Client: The target is a GNAT-family acetyltransferase from Bacteria, and the binder is a 63-residue minibinder.
Target sequence: MTDRSPQRSDFSHRIATPEDAAEISLLMELAIGELQKGFLSPEQIAVSRSIMGLDRTLIADGTYFLIHDIETGQLAASGGWSRRATLYGGDHTAAQRNDALLRPGTDAARIRAMYTHPGFTRRGLGRMILSLCEDAAAAEGFTQLEMGATLAGVPLYEACGYRLIEHTIGASADGVEVPVLRMGKTLA
Starting binder sequence: SKERLRERAREQIRDALDIAVEYLKAARRRGTLSPAITRENLRPAFPNRMQSAQALLDRAERR

The two are predicted to dock like this:
Amino acid sequence: MTDRSPQRSDFSHRIATPEDAAEISLLMELAIGELQKGFLSPEQIAVSRSIMGLDRTLIADGTYFLIHDIETGQLAASGGWSRRATLYGGDHTAAQRNDALLRPGTDAARIRAMYTHPGFTRRGLGRMILSLCEDAAAAEGFTQLEMGATLAGVPLYEACGYRLIEHTIGASADGVEVPVLRMGKTLA
Amino acid sequence: SKERLRERAREQIRDALDIAVEYLKAARRRGTLSPAITRENLRPAFPNRMQSAQALLDRAERR
């Protein structure tokens, strides 16, 4: 009997609804607290929380995916895309919000709010969400995608064909700076 | 400033409590997660948030 690694068939996906907000928020908390430790200092992680969190516009637009472990029902990963200009952040990041609609074929759609439960890392869930988002954006006529990536997310995005466009500072407080890397990909 | 760091630390503690409460309410309403899964998700989240709050307080005291 071969013991197999988890497969995508072990997971289901669906579009988030408002009733999912609390579970998504806890997933984000887990991912921020656990998965950034190899990439940011404790002070940077603390500051980064100001530019992370749930943007309920993604749920209202119907562009946020959830992945559940079928066996247990555990929320394993989340992530989405947007036809609006905001590059990153949650409901509380008002200064960076731009709800303006992007023009398919001209503007790059945004990849937004990608999180993986620490117990489900390295099982291809980030790639699965990106594929769902790219297919959905392409179906609306977008040919380009971009995001404001955390350092922790860069390896996933690079492996999926995204390239660095610009290095920026996404948040700062009292001399602590949190980098955000703008990355992009042109769809075939 | 030191006052902004302390304010951020207090907000992070308050936010962690709000997240935990809303998660527990949702889990009860849905009946979709076992108590074990609920505990597994909450156990690491709160200490991680407290660590972030403590990092801001430690910085405020160093400056």
Structures and binding outcomes alike are computed estimates, and none has been tested in the laboratory.
Claim: the A45R variant and the starting design bind the target about equally. True or false? A45 is on the binder's helix 2.

Consultant: False; the variant is predicted to bind far worse. A45 is a small side chain lying close to target L26, E29 and L30 without making much contact. R45 has no reliable modelled placement, so its new contacts can't be read. A likely reason is size: a long, charged arginine has little room where alanine fits closely. The starting design remains the running best.

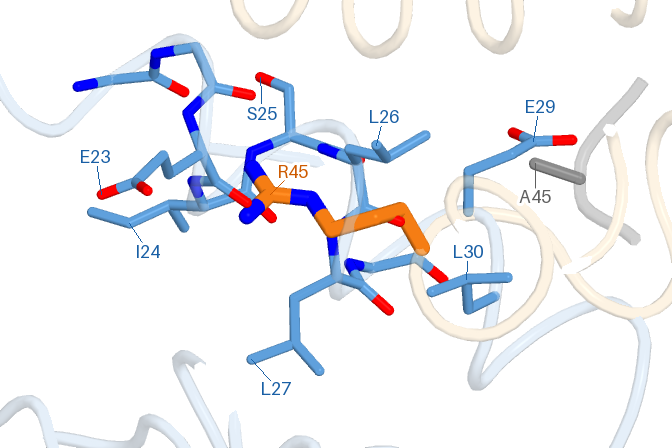
Close-up of A45R, with the old side chain in gray, the new one in orange and target residues including L26, E29 and L30 in blue. In every panel, a dashed line is a polar contact in that particular model; only those that persist from model to model count as bonds in the text.

Client: Is binding to the target preserved, improved, or reduced following L33M/R59Q? L33 is in the loop between the helices, and R59 is near the end of helix 2.

Consultant: Reduced, and by a large margin in the predictions. Binder R59 forms salt bridges with target E43 and D174, bonds to the backbone of D174, and packs against E43 and V176. L33 only comes near target E23 and G73. The variant's pose is too uncertain to show what replaces these contacts. Glutamine is uncharged, so it can't form R59's salt bridges, which may explain much of the loss. Still, the two substitutions are made together, and neither can be blamed alone. The starting design stays in place.

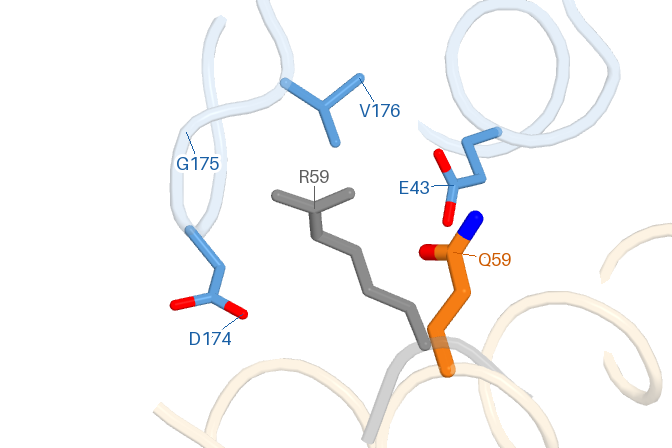
Close-up of R59Q beside target E43, D174, G175 and V176.

Client: How's binding affected by R30N, towards the end of helix 1?

Consultant: Negatively, with a large predicted loss. Binder R30 forms salt bridges with two acidic target residues, D20 and E23. N30 can't be placed with confidence, so its own contacts remain unknown. Asparagine is shorter and has no charge, so it can't replace those salt bridges; that is the probable cause. R30 is kept.

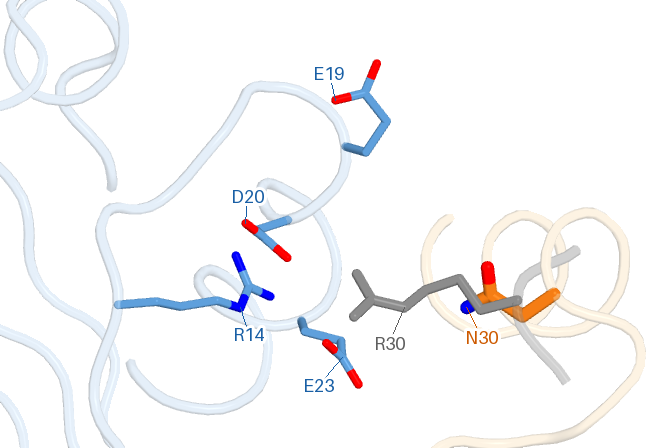
Close-up of R30N beside target R14, E19, D20 and E23.

Client: Comment on whether N48D favours or disfavours binding to the target. N48 is in the middle of helix 2.

Consultant: It disfavours binding strongly, according to the predictions. Binder N48 packs against target G33 and hydrogen-bonds to target E34. Aspartate is almost the same size as asparagine but carries a negative charge, and E34 is negative too. Repulsion between them is a plausible reason for the drop, though the model doesn't settle on a pose for D48. N48 stays.

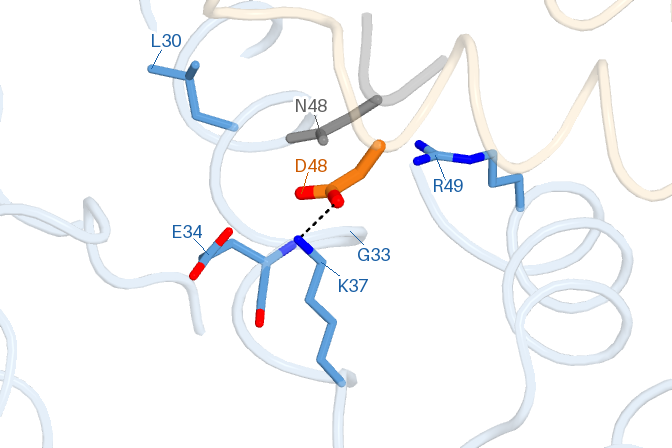
Close-up of N48D beside target L30, G33, E34, K37 and R49.

Client: Is the R8M variant going to bind the target worse? R8 is on helix 1.

Consultant: No, better, by the model's estimate. R8 lies near target V47, S50, S172 and A173 but makes little of them. M8 packs against V47 and A173. An uncharged, flexible methionine probably suits these two nonpolar side chains better than a charged arginine does. R8M is carried forward, so the running best now has M8.

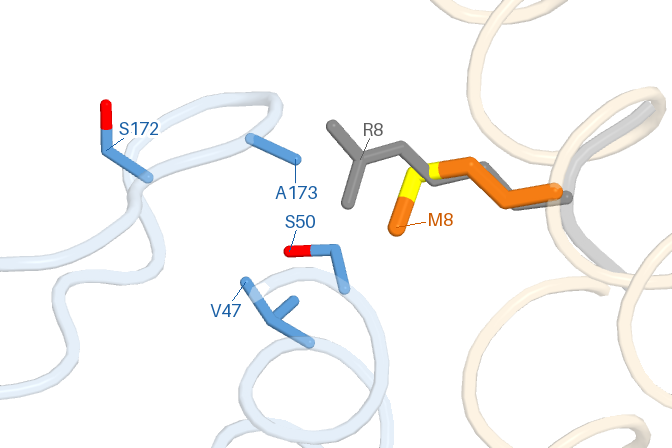
Close-up of R8M beside target V47, S50, S172 and A173.

Client: Claim: the S52G variant and the running best bind the target about equally. True or false? S52 is on helix 2.

Consultant: False; the variant is predicted to bind far worse. Binder S52 packs against target A46 and R49 and hydrogen-bonds to R49. G52 has no side chain to do this, and it merely sits near P42 and A46. Contacts shift elsewhere too: Y23 no longer packs on target E23, and R59 no longer packs on D174, while I37 gains L26. Losing the serine's hydrogen bond is a reasonable explanation for at least part of the drop. S52 is retained.

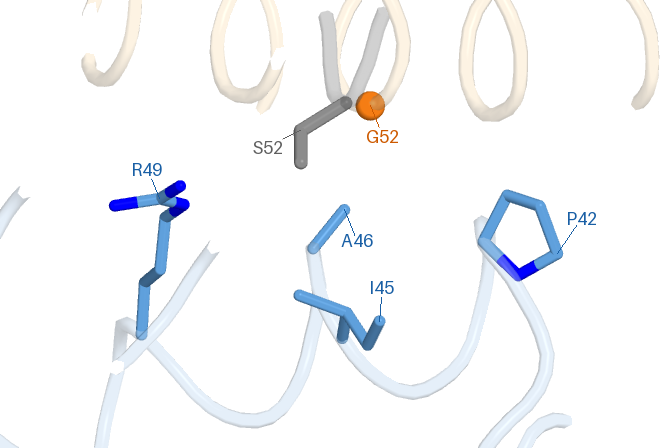
Close-up of S52G beside target P42, I45, A46 and R49.

Client: Is binding preserved, improved, or reduced following R30H/R49K? This pairs the helix 1 arginine with one on helix 2.

Consultant: Reduced, with a large predicted drop. In the running best, binder R30 has a salt bridge with target D20 and a hydrogen bond to the backbone of E19; H30 keeps no steady contact. K49, by contrast, makes the same contacts as binder R49: a salt bridge with target E29 and packing on E29 and target R49, whose like charge is close by. I19 also loses its packing on S25 and L26. The contacts point towards position 30, but this pair alone can't prove it. Both arginines remain.

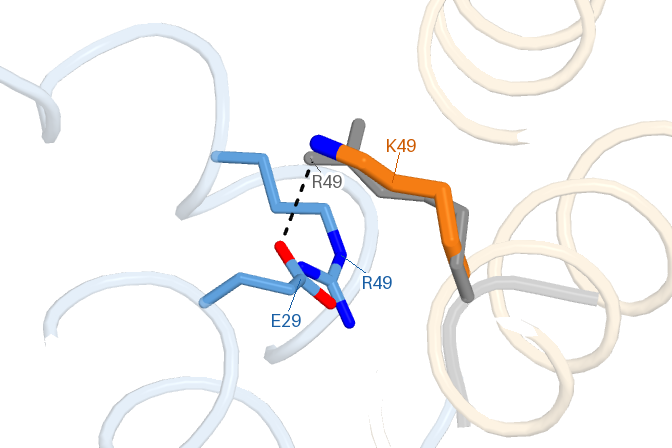
Close-up of R49K beside target E29 and R49.

Client: How's binding affected by S52E?

Consultant: It isn't, really; the prediction is about level with the running best. E52 exchanges the serine's hydrogen bond to target R49 for a salt bridge with the same residue, and it packs on P42, I45 and A46. Glutamate's negative charge suits the positive R49, which may be why this larger side chain is tolerated. Small losses elsewhere, such as R59's packing on D174, may offset the gain. With no clear advantage, the substitution isn't carried forward, and S52 stays.

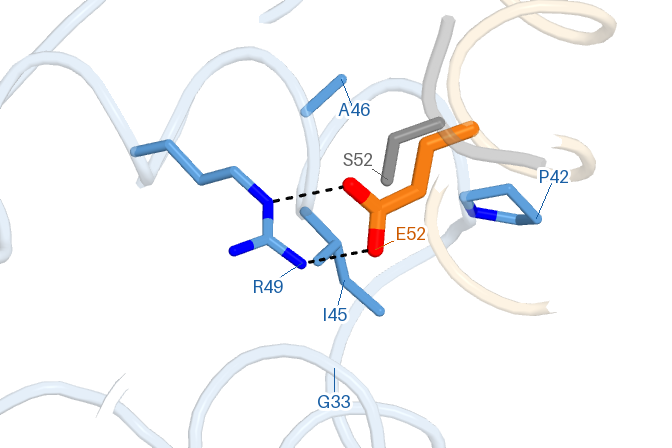
Close-up of S52E beside target G33, P42, I45, A46 and R49.

Client: Comment on whether E40S/Q51E favours or disfavours binding. Both positions are on helix 2.

Consultant: It favours binding, in the model's estimate. The contacts explain little of this: neither E40 nor S40 touches the target steadily, and position 51 lies close to target K37 both before and after. One possible reason is that E51 puts a negative charge near the positive K37. The substitutions arrive together, so their separate effects are unknown. Both are carried forward, and the running best now has M8, S40 and E51.

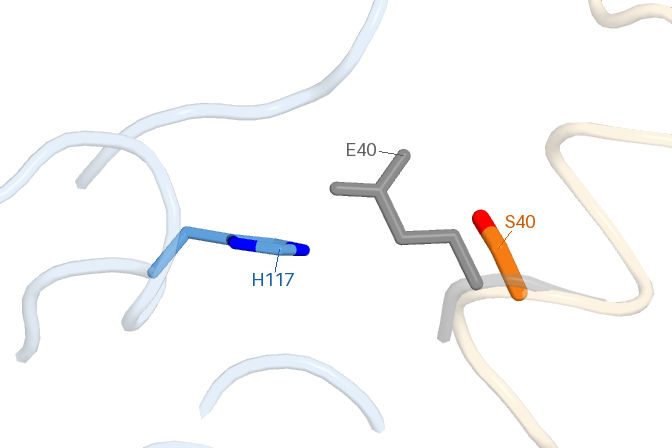
Close-up of E40S, with target H117 the nearest residue drawn.

Client: Is the N48S variant going to bind the target worse?

Consultant: Yes, far worse, as predicted. In the running best, N48 packs on target G33 and hydrogen-bonds to E34 and K37. S48 gives up all three contacts and hydrogen-bonds to target R49 instead. Serine is shorter than asparagine and lacks its amide group, so it probably can't span the same neighbours. Y23 also loses its packing on target E23. N48 is kept.

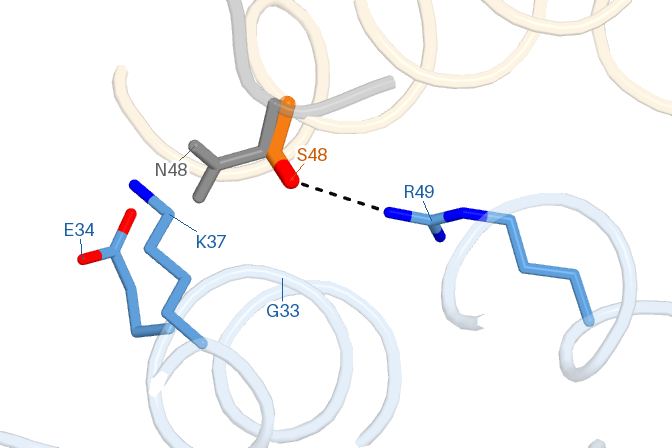
Close-up of N48S beside target G33, E34, K37 and R49.

Client: Claim: the T32R variant and the running best bind the target about equally. True or false? T32 is in the loop after helix 1.

Consultant: False; the variant is predicted to bind worse. Neither T32 nor R32 has a steady contact with the target, so the substitution has no direct explanation at the interface. Nearby, R30 stops packing on target E19 and Y23 stops packing on target E23, while P44 and A45 gain contacts with E34 and E29. Whether those shifts cause the loss is unclear. T32 stays.

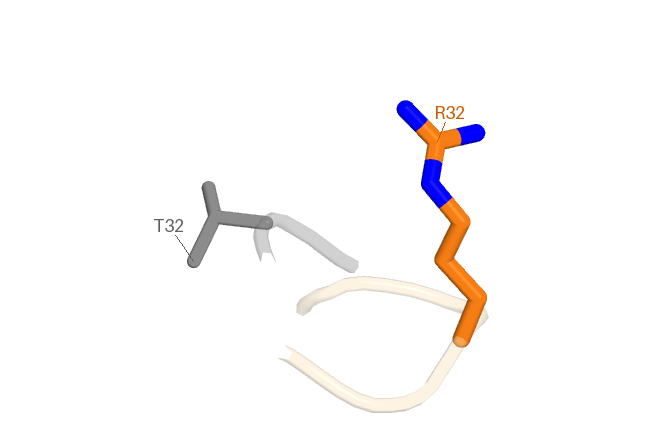
Close-up of T32R in the binder's loop, with no target residue near enough to be drawn.

Client: Is binding preserved, improved, or reduced following S52D/R62K? R62 is in the tail after helix 2.

Consultant: Reduced, and heavily, in the predictions. D52 forms a salt bridge with target R49 and still packs on A46. K62 keeps its positive charge but only comes near target E43, where R62 has a salt bridge. Losing that link may contribute, as may the weakened packing of I19 on L26 and N41 on L30. The pair doesn't show which substitution does the harm. S52 and R62 remain.

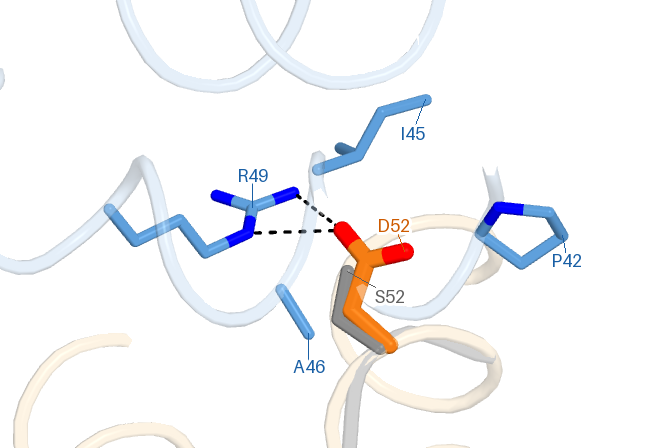
Close-up of S52D beside target P42, I45, A46 and R49.

Client: How's binding affected by R30H on its own?

Consultant: Negatively; the variant is predicted to be worse. R30 forms salt bridges with target D20 and E23, packs on E19 and bonds to its backbone, despite the like charge of target R14 nearby. H30 has no steady contact. Histidine is shorter and often uncharged, so it is probably a poor stand-in for arginine among these acidic residues. R30 is kept.

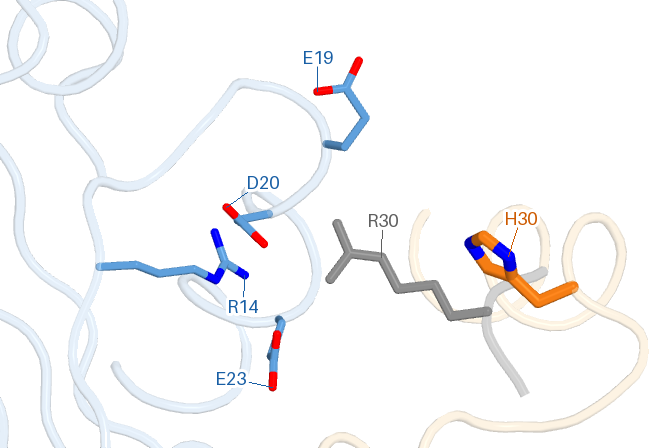
Close-up of R30H beside target R14, E19, D20 and E23.

Client: Comment on whether P44I, on helix 2, favours or disfavours binding.

Consultant: It favours binding, by prediction. P44 packs on target L30; I44 keeps that contact and adds packing on E34. Isoleucine's larger nonpolar side chain probably covers more of this surface. I37 also gains packing on Q74. P44I is carried forward, joining M8, S40 and E51 in the running best.

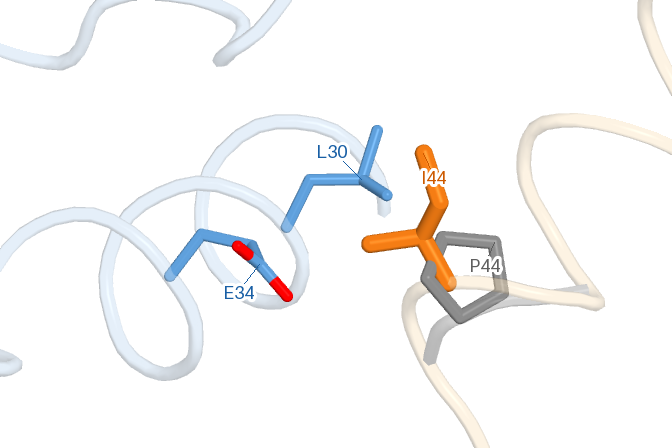
Close-up of P44I beside target L30 and E34.

Client: Is the N41T/L56Q variant going to bind the target worse? Both residues are on helix 2.

Consultant: Yes, far worse, in the model's view. N41 packs on target L26 and L30 and hydrogen-bonds to Q74 and H117. T41 loses all of this, ending up merely near L26. Q56 still packs on A46, as L56 does. Threonine is shorter and has no amide, which may explain the lost hydrogen bonds. The contacts cast more suspicion on N41T, but L56Q isn't cleared. N41 and L56 stay.

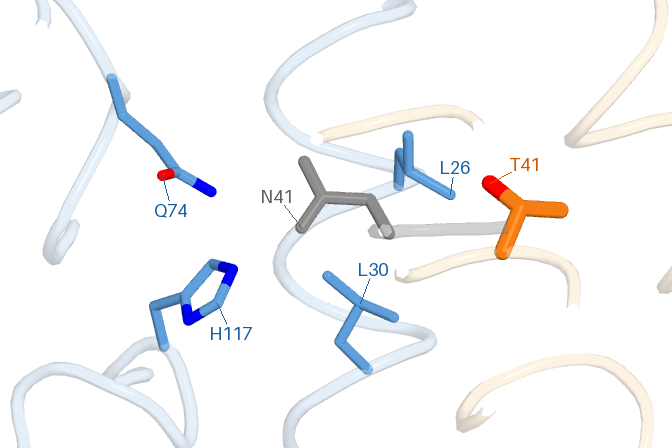
Close-up of N41T beside target L26, L30, Q74 and H117.

Client: Claim: the Y23K/R49E variant and the running best bind the target about equally. True or false?

Consultant: False; the variant is predicted to bind far worse. Y23 packs on target E23 and L26, while binder R49 has a salt bridge with target E29. No dependable pose emerges for the variant. Reversing the charge at position 49 would place a negative group near E29, a likely source of repulsion, but the effect of Y23K can't be separated from it. Both original residues are kept.

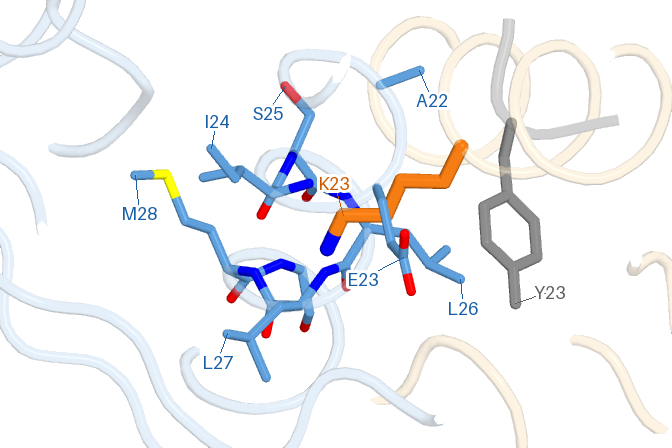
Close-up of Y23K beside target residues including E23, L26 and E29.

Client: Which design is the overall best, then?

Consultant: The one carrying R8M, E40S, Q51E and P44I, predicted to bind far better than the starting design. In its final model, E51 forms a salt bridge with target K37.
Final binder sequence: SKERLREMAREQIRDALDIAVEYLKAARRRGTLSPAITRSNLRIAFPNRMESAQALLDRAERR

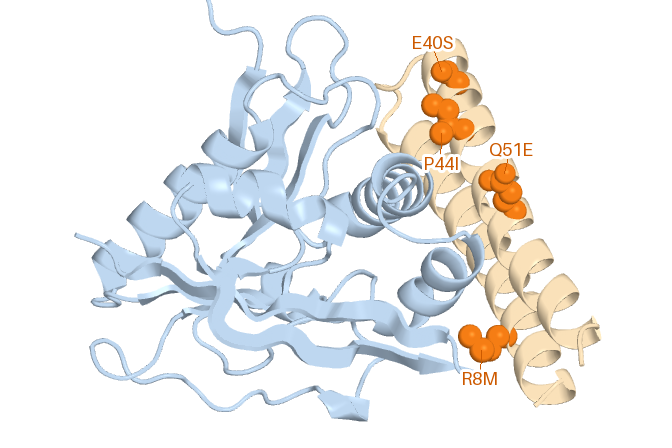
The whole final complex, with the target in pale blue, the binder in pale orange and the side chains that differ from the start as orange spheres.

Client: What does this target want from a binder?

Consultant: The predictions favor a binder that matches the target's charges and fills its nonpolar patches.

On helix 1, keep arginine at position 30, facing D20 and E23; both asparagine and histidine fare worse. A flexible nonpolar side chain suits position 8, beside V47 and A173.

On helix 2, keep asparagine at 48, since neither aspartate nor serine replaces it. Asparagine at 41 also looks important, though its only test includes L56Q. Isoleucine at 44 is favored over proline, and position 45 should stay small, or at least not become arginine.

Position 52 needs a side chain that can engage target R49. Serine and glutamate do about equally well, glycine does not, and aspartate is tested only alongside R62K. A positive residue at 49 suits E29, and arginine at 59 suits E43 and D174, but both lessons rest on paired substitutions. So does the possible benefit of a negative residue at 51, near K37.

Avoid removing charges that pair with the target, placing like charges together, or crowding a close fit. Don't assume that a position without contacts is free to change, either: T32R is predicted to weaken binding without touching the target.